The target is a cyanovirin-N domain-containing protein from Herpotrichiellaceae.

Target sequence: MVRLRLTNNQTGHGVNAEIPLVNHQQPISQFYASSFDSSGKFMINAAELTADFQGVEVVVNAGGQSVTLTTNQNSKQFNGLVDAAHGSILARKA

Starting antibody Fv, numbered sequentially along each chain: VH: EVQLQQSGAELVRPGASVKLSCTTSGFTITDFVAHWVKQRPEQGLEWIGRLDAYDRDIKYDPKFQGKATITVDTSSNTAYLHLSSLTSEDTAVYYCDGVDWKTITFYWGPGTSVTVSS VL: DIVMTQSPSSLTVTTGEKVTMTCKSSQSYLNSGFQKNFITWYQQKPGQSPKLLIYWTSTRASGVPDRFTGSGSGTDFTLSISGVQAEDLAVYYCQNVYNGRLTFGAGTKLELK

A model of the two together, with the target as the first chain:
């Protein structure tokens, strides 16, 4: 498990979730649906590994963009706000 | 009615403490990112800190570290601002404001007046 | 450590005039990948709480008249009021959000002749 935080800096709301290291894509909705807004969107602009990320690689796909987080690069930003509701996460040992 | 409610005016002595409240009405505080803002008489707005009540994530402006403490009671939909070691510089109106992140709706409270007087 | 600088500090105008006020940040958001800026504008009438006018730099809040227009990019942001009304007498504040922190400008006071 690795802890991944997805954040919307316009509202200031961010959510941590525990992501299994299963080396296949998993839907963002599996872990973050409780933070979707009333229109069913999950608008984010930042991703950060916050726990248990030694030797881990995480790829977050959202809004046609992709960010890659690693032990040494554990915080990344998207280009603007993106809707992550239909996005995916790939988390693996590196 | 959907709004923020804030506690009533406070008249306190220097060196005392005060605890101000901000209650959500018509929505749950766990969907709310709350900010505390200070405004001294005839002055601008100063950010004190914020609370994301969903996971109790709290941040402070460095100028208010040690002066201000933010807490929340989610069962009562109420956020609190505790101010310690009051001086005349703490005489101000204190607002709670923020956003319901589920509806993208912004709220600004009516403010609580604090007067620190000898 | 962002500073928001508003200008002018005050304006005196007559009803029906167009007014423009500016807000400058000490740091650009374009280099951080945020192409939509998070500048918020508030209106505070005498004796009242601040009221949201504009968020996301250019989006009017619900119930705000279309005479209020927000714009800007990089470090320079503008609030314009076309055809000022007597009810627009207020102090206007800009606000930045960065990493969950708010920074306010010092305000622009709008007065009527």
């Amino acid at each position: 498990m690795v802890r991944l935080r997805l954040t919307n800096n316009q509202t200031g709301h961010g959510v941590n979730a525990e992501i299994p290291l299963v080396n296949h894509q998993q839907p963002i909705s599996q872990f973050y649906a409780s933070s979707f807004d009333s229109s069913g969107k999950f608008m984010i602009n930042a991703a950060e590994l916050t726990a248990d990320f030694q030797g881990v690689e995480v790829v977050v796909n959202a809004g046609g963009q992709s960010v890659t987080l690693t032990t040494n690069q554990n915080s990344k930003q998207f280009n603007g706000l993106v809707d992550a509701a239909h996005g995916s996460i790939l988390a693996r040992k590196a | 009615e959907v709004q923020l409610q804030q506690s009533g005016a406070e008249l306190v002595r220097p060196g005392a403490s005060v605890k101000l409240s901000c209650t959500t009405s018509g929505f749950t505080i766990t969907d709310f990112v709350a900010h505390w803002v200070k405004q001294r008489p005839e002055q601008g707005l100063e950010w004190i800190g914020r609370l994301d009540a969903y996971d109790r994530d709290i941040k402070y402006d460095p100028k208010f570290q040690g002066k201000a403490t933010i807490t929340v009671d989610t069962s009562s939909n109420t956020a609190y601002l505790h101010l310690s070691s009051l001086t005349s510089e703490d005489t101000a109106v204190y607002y709670c404001d923020g956003v319901d992140w589920k509806t993208i709706t912004f709220y600004w409270g009516p403010g609580t007046s604090v007067t620190v007087s000898s | 450590d962002i500073v928001m600088t508003q200008s002018p500090s005050s304006l005196t105008v007559t009803t029906g005039e167009k007014v423009t006020m500016t807000c400058k940040s000490s740091q650009s958001y374009l280099n951080s990948g945020f192409q939509k800026n998070f500048i918020t504008w508030y209106q505070q009438k005498p004796g009242q709480s601040p009221k949201l006018l504009i968020y996301w730099t250019s989006t009017r809040a619900s119930g705000v008249p279309d005479r209020f227009t927000g714009s800007g990019s990089g470090t320079d942001f503008t609030l314009s009021i076309s055809g000022v009304q007597a009810e627009d007498l207020a102090v206007y504040y800009c606000q930045n959000v960065y990493n969950g922190r708010l920074t306010f400008g010092a305000g622009t006071k709008l007065e009527l002749k």

All structures and outcomes here are computed predictions, and none has been tested by experiment.

## Candidate 1: Three loops

The mutations are VH V33T/Y54K/D55I and VL G33F. VH V33 packs on target G12 and H13, VH Y54 contacts target H13, V15 and S34, and VH D55 forms a salt bridge with target R5. VL G33 has no steady contact.

The candidate scores far below the starting design, which remains the baseline. No reliable pose emerges. Removing an acid and adding a lysine near an arginine may be costly, but the four mutations cannot be separated.

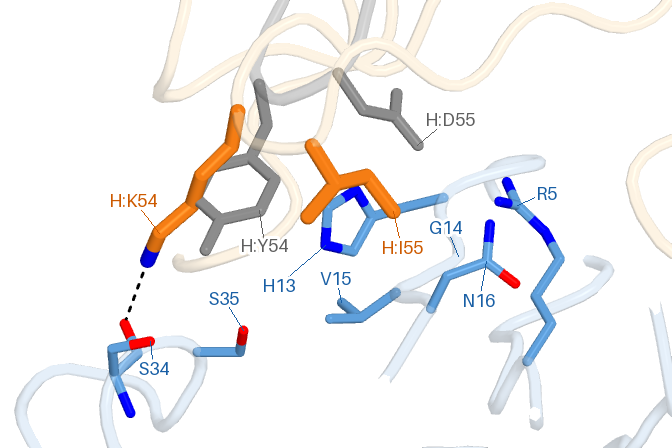
VH Y54K/D55I near target R5, H13 and S34, with old side chains gray, new ones orange and target residues blue. Here and below, any dashes link polar atoms that lie close in one sampled model; the discussion ignores those that don't recur across predictions.

## Candidate 2: Aromatic side chains

VH D57F replaces another salt bridge partner of target R5, and VL F38Y alters a ring lying against target Q10 and L81.

Scoring above the baseline, this pair is carried forward. VH F57 packs on R5, which gains a salt bridge with VH D52. VL Y38 contacts target G80 and L81, and its backbone hydrogen-bonds to Q10. Arginine's flat, charged end suits aromatic rings, so R5 may benefit from having both kinds of partner.

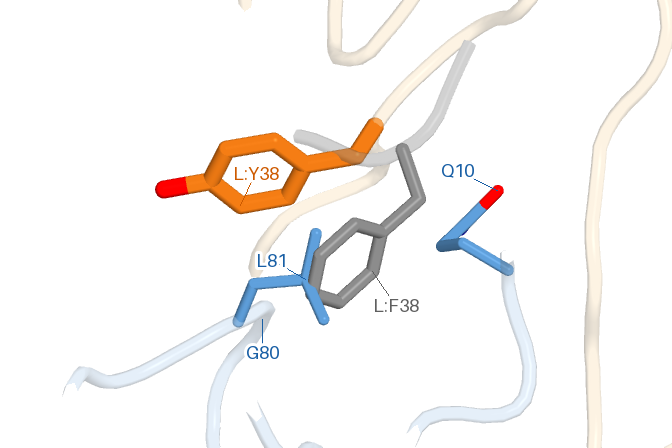
VL F38Y near target Q10, G80 and L81, with the old binder overlaid on the new pose.

## Candidate 3: Moving charges

This candidate combines VH R50D and VL G100R. VH R50 hydrogen-bonds to target N9 and the G12 backbone, while VL G100 only grazes N9.

It scores below the baseline. VL R100 forms a salt bridge with target E48, but the short VH D50 hardly reaches G12, and CDR-H3 loses contacts with target S35 and S38. These losses may outweigh the new charge pair.

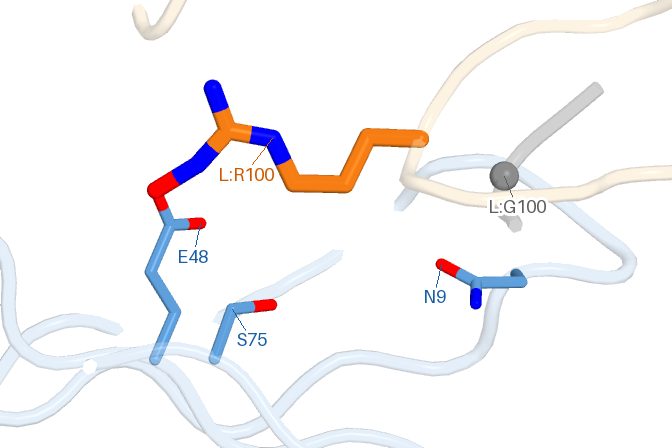
VL G100R beside target N9, E48 and S75.

## Candidate 4: Around the N9–T11 loop

Here the mutations are VH V99I/D100N and VL S32R/V97N. VH V99 rests on target T11, and VL V97 on target N9 and Q10. The other two have no steady contact.

The set scores above the baseline and replaces it. VH I99 stays on T11, and VL N97 hydrogen-bonds to the N9 backbone. The pose shifts, pairing VH K59 with target E48 and bringing VH F57 onto target T50 and VL Y98 onto target Q77. An amide plausibly suits the loop's exposed backbone, though no single mutation can be credited.

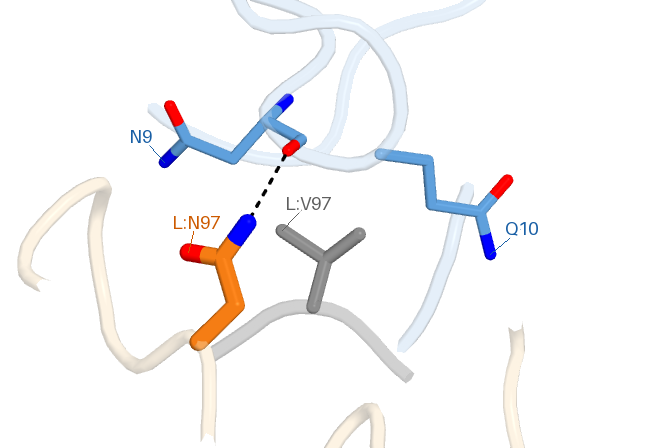
VL V97N beside target N9 and Q10.

## Candidate 5: Larger side chains

VH V33K lengthens a residue packed against target T11, G12 and H13. VL N97Y replaces the amide bonded to the target N9 backbone.

The result is far below the baseline, with no dependable pose. Both sites lie close to the target's main chain, probably leaving little room for a long charged residue or a ring.

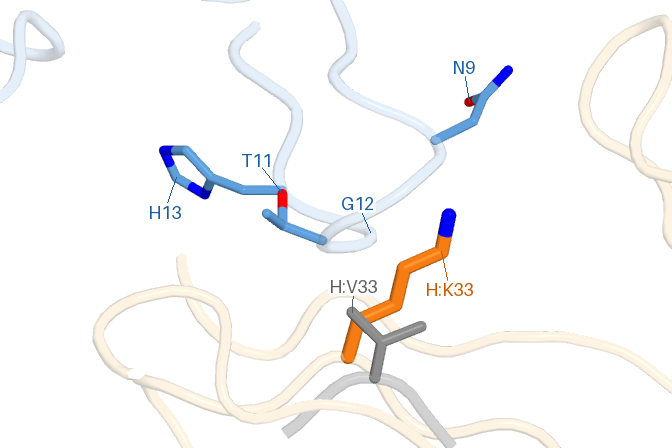
VH V33K near target T11, G12 and H13.

## Candidate 6: CDR-L3 beside Q77

VL Y98R/N99L changes two residues that pack on target Q77. VL N99 also hydrogen-bonds to target S75 and, through its backbone, to Q77.

The candidate scores level with the baseline and is not kept. VL R98 only brushes Q77, while VL L99 packs on target K76 and Q77 and retains the backbone bond. Neither original side chain seems essential.

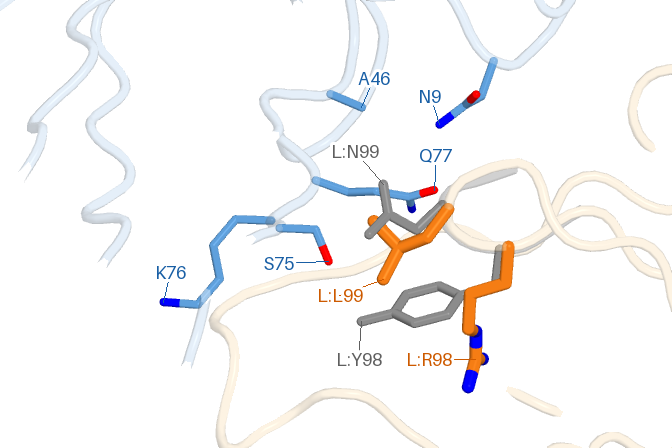
VL Y98R/N99L along target S75, K76 and Q77.

## Candidate 7: An acid and a hydroxyl

VH D55G removes a salt bridge partner of target R5, and VL Y38F takes the hydroxyl off a ring packed on target Q10.

Together they score far below the baseline. VL F38 still touches Q10, but VH G55 has no steady contact. The pose shifts, and VH D52 also loses its bridge to R5. Leaving that arginine without either acid is the likelier cause.

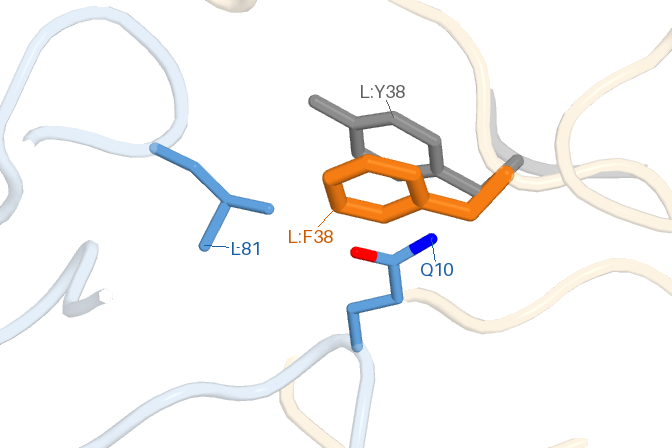
VL Y38F near target Q10 and L81, with the old binder overlaid on the new pose.

## Candidate 8: Conservative swaps in CDR-H2

VH D52N/D55E alters both acids paired with target R5. VH D52 also hydrogen-bonds to target H13 and the G14 backbone.

The candidate scores far below the baseline. VH E55 keeps a salt bridge, but VH N52 bonds only to the target G12 backbone, and the shifted pose takes VH F57 off R5 and T50. The site appears sensitive to charge, reach or both.

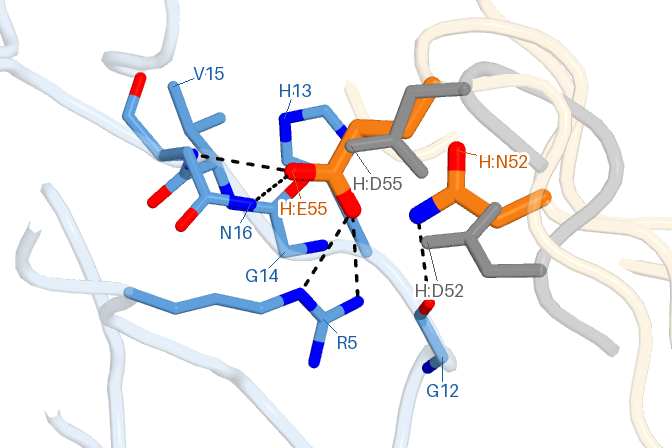
VH D52N/D55E beside target R5 and G12 to N16.

## Candidate 9: CDR-H2 and CDR-L1

VH D55S replaces an acid bridging to target R5, while VL Q35I changes a residue with no steady contact.

This pair lands far below the baseline. VH S55 hydrogen-bonds to the target G14 backbone, and VL I35 packs on target Q77. As with glycine at VH 55, the pose shifts and VH D52 lets go of R5, suggesting that a neutral hydrogen bond cannot stand in for the charge.

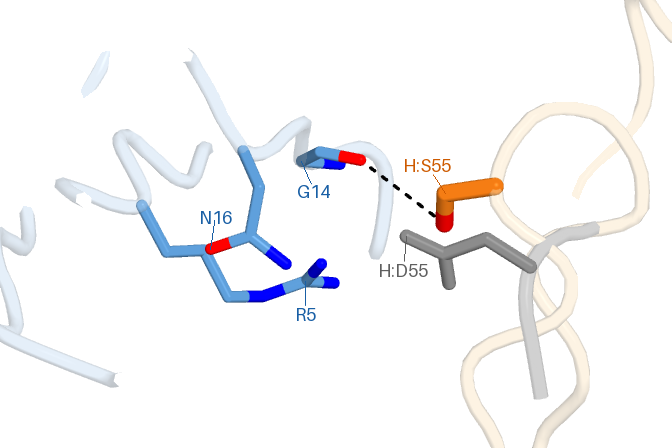
VH D55S near target R5, G14 and N16.

## Candidate 10: Smaller CDR3 residues

VH I99V shortens the side chain on target T11. VL N99G removes the one contacting target S75 and Q77.

The candidate scores below the baseline. VH V99 still packs on T11, but VL G99 only skims target N9 and Q77, and VL Y98 loses Q77. Thinner packing at either site could be responsible.

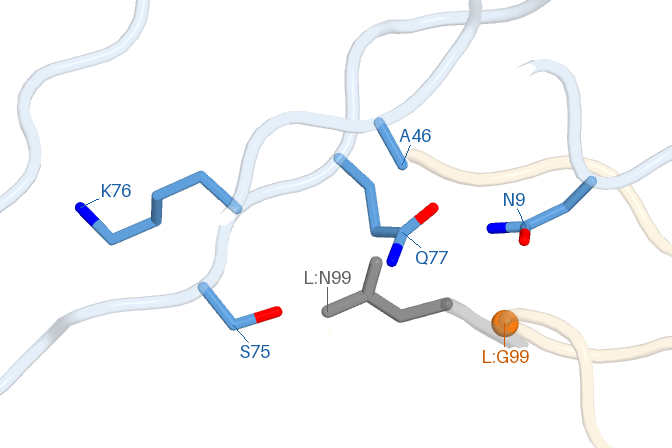
VL N99G near target N9, S75 and Q77.

## Candidate 11: Proline and leucine

VH R50P/Y54L replaces an arginine contacting target N9 and G12 and a tyrosine packed on target H13.

The pair scores below the baseline. VH L54 still meets H13, whereas VH P50 makes no steady contact, and packing on target T50 by VH F57 is lost. Proline cannot donate the hydrogen bond to N9 and may also strain the antibody's backbone.

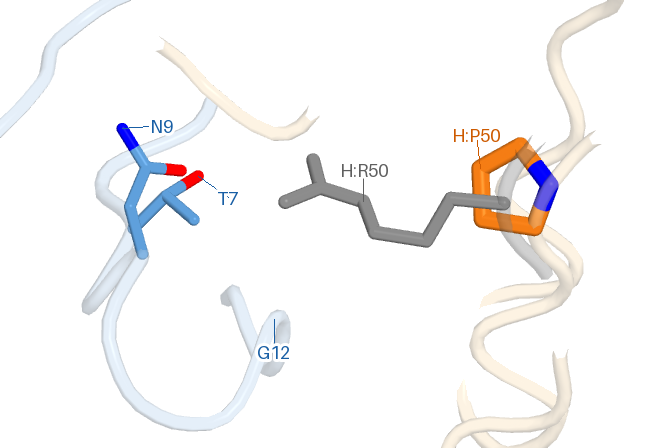
VH R50P near target T7, N9 and G12.

## Candidate 12: The periphery

VH R56D reverses a charge that has no steady target contact. VL F34Y modifies a ring just grazing target N79.

The candidate scores about even with the baseline, which stays. VH D56 finds no partner, and VL Y34 likewise grazes N79. With so little contact, these swaps probably matter little.

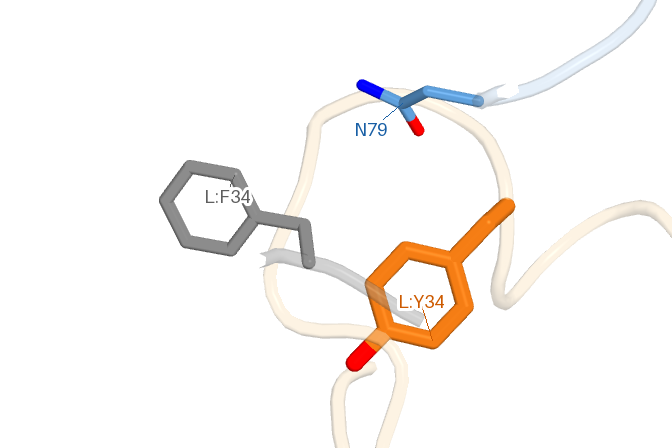
VL F34Y near target N79, with the old binder overlaid on the new pose.

## Candidate 13: Trimming two loops

VH R56G removes that same unengaged arginine, and VL Y98N replaces the ring on target Q77.

This one scores above the baseline and takes its place. VH G56 has no steady contact and VL N98 scarcely touches Q77, but VL F34 now packs on target F78. Less bulk may let CDR-L1 settle closer, or glycine may ease the CDR-H2 turn; the contacts do not decide it.

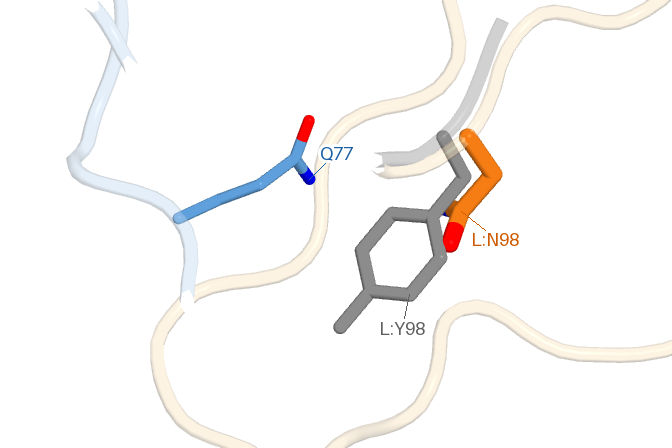
VL Y98N beside target Q77.

## Candidate 14: Serine and phenylalanine

VH D52S replaces the acid linking target R5, H13 and G14. VL Y38F again alters the ring on target Q10.

The outcome is far below the baseline. VL F38 keeps its packing, but VH S52 makes only glancing contacts, and VH K59 loses its bridge to target E48. Serine, like asparagine earlier, probably cannot sustain the aspartate's network.

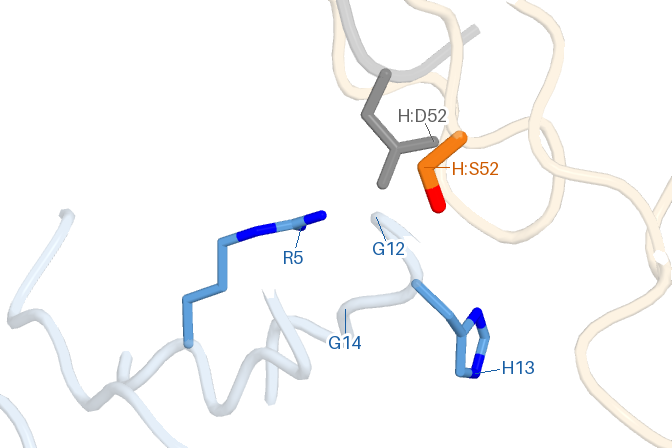
VH D52S near target R5, G12, H13 and G14.

## Candidate 15: Neighbors in CDR-L3

In VL N99G/G100E, the outgoing asparagine hydrogen-bonds to target N9, S75 and Q77, while the outgoing glycine merely brushes N9.

The candidate scores above the baseline and succeeds it. The VL N98 backbone gains a hydrogen bond to Q77. However, VL G99 makes little contact, VL E100 sits near the like charge of target E48, and VH R50 loses N9 and G12. The contacts do not explain the gain. Since VL N99G also appears in candidate 10, its effect may depend on the accompanying mutations.

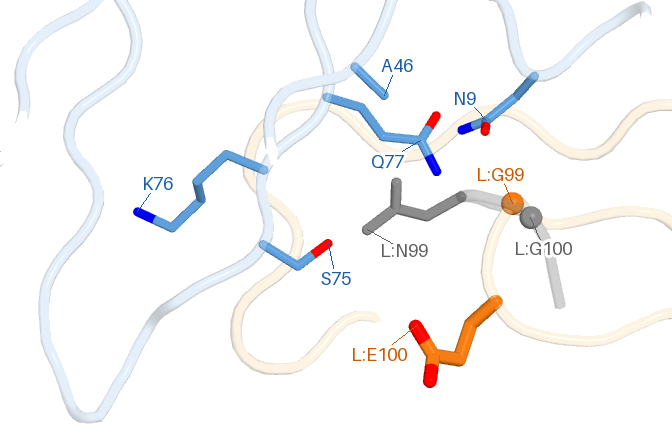
VL N99G/G100E near target N9, E48, S75 and Q77.

## Candidate 16: CDR-L1 and both CDR3 loops

The mutations are VH I99M and VL F34Y/Y38V/G99R. VH I99 packs on target T11. VL F34 packs on target F78 and N79 and shares a backbone hydrogen bond with Q77. VL Y38 packs on target Q10 and hydrogen-bonds to N45, while VL G99 skims target N9 and Q77.

They score far below the baseline. VH M99 keeps T11 and VL R99 adds no firm contact. VL Y34 barely reaches the target, VL V38 loses N45, and VL N97 loses N9. The weakened VL contacts are a likely cause, though no mutation is isolated.

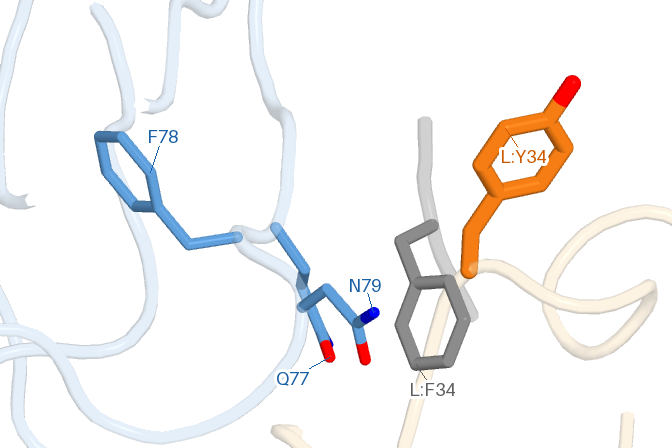
VL F34Y beside target Q77, F78 and N79.

## The resulting design

Candidate 15 is the best overall, scoring far above the start with a confidently predicted interface. It carries VH R56G/D57F/V99I/D100N and VL S32R/F38Y/V97N/Y98N/N99G/G100E.

Final sequence: VH: EVQLQQSGAELVRPGASVKLSCTTSGFTITDFVAHWVKQRPEQGLEWIGRLDAYDGFIKYDPKFQGKATITVDTSSNTAYLHLSSLTSEDTAVYYCDGINWKTITFYWGPGTSVTVSS VL: DIVMTQSPSSLTVTTGEKVTMTCKSSQSYLNRGFQKNYITWYQQKPGQSPKLLIYWTSTRASGVPDRFTGSGSGTDFTLSISGVQAEDLAVYYCQNNNGERLTFGAGTKLELK

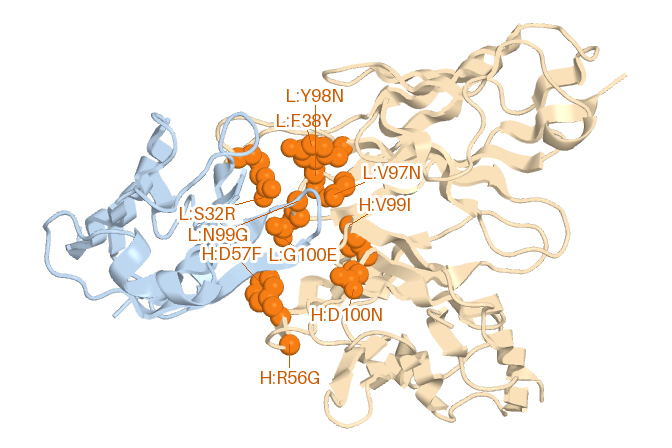
The final complex, with the target pale blue, the binder pale orange and the changed side chains as orange spheres.

Although mutations always come in groups, the predictions most consistently favor aspartates at VH 52 and 55, both paired with target R5. Around them, they favor an aromatic VH F57 on target R5 and T50, and a positive VH K59 opposite target E48. Target T11 to H13 takes hydrophobic packing from VH V33, Y54, I99 and W101.

In VL, they favor an amide at 97 for the target N9 backbone, Y38 and W56 against target Q10, and F34 on target F78 and N79. Target Q77 is held mainly through backbone hydrogen bonds, so large side chains at VL 98 and 99 appear unnecessary.

The predictions argue against replacing either key aspartate, adding bulk at VH 33 or VL 97, giving up VL Y38, or putting aspartate or proline at VH 50. An added salt bridge does not by itself ensure stronger predicted binding.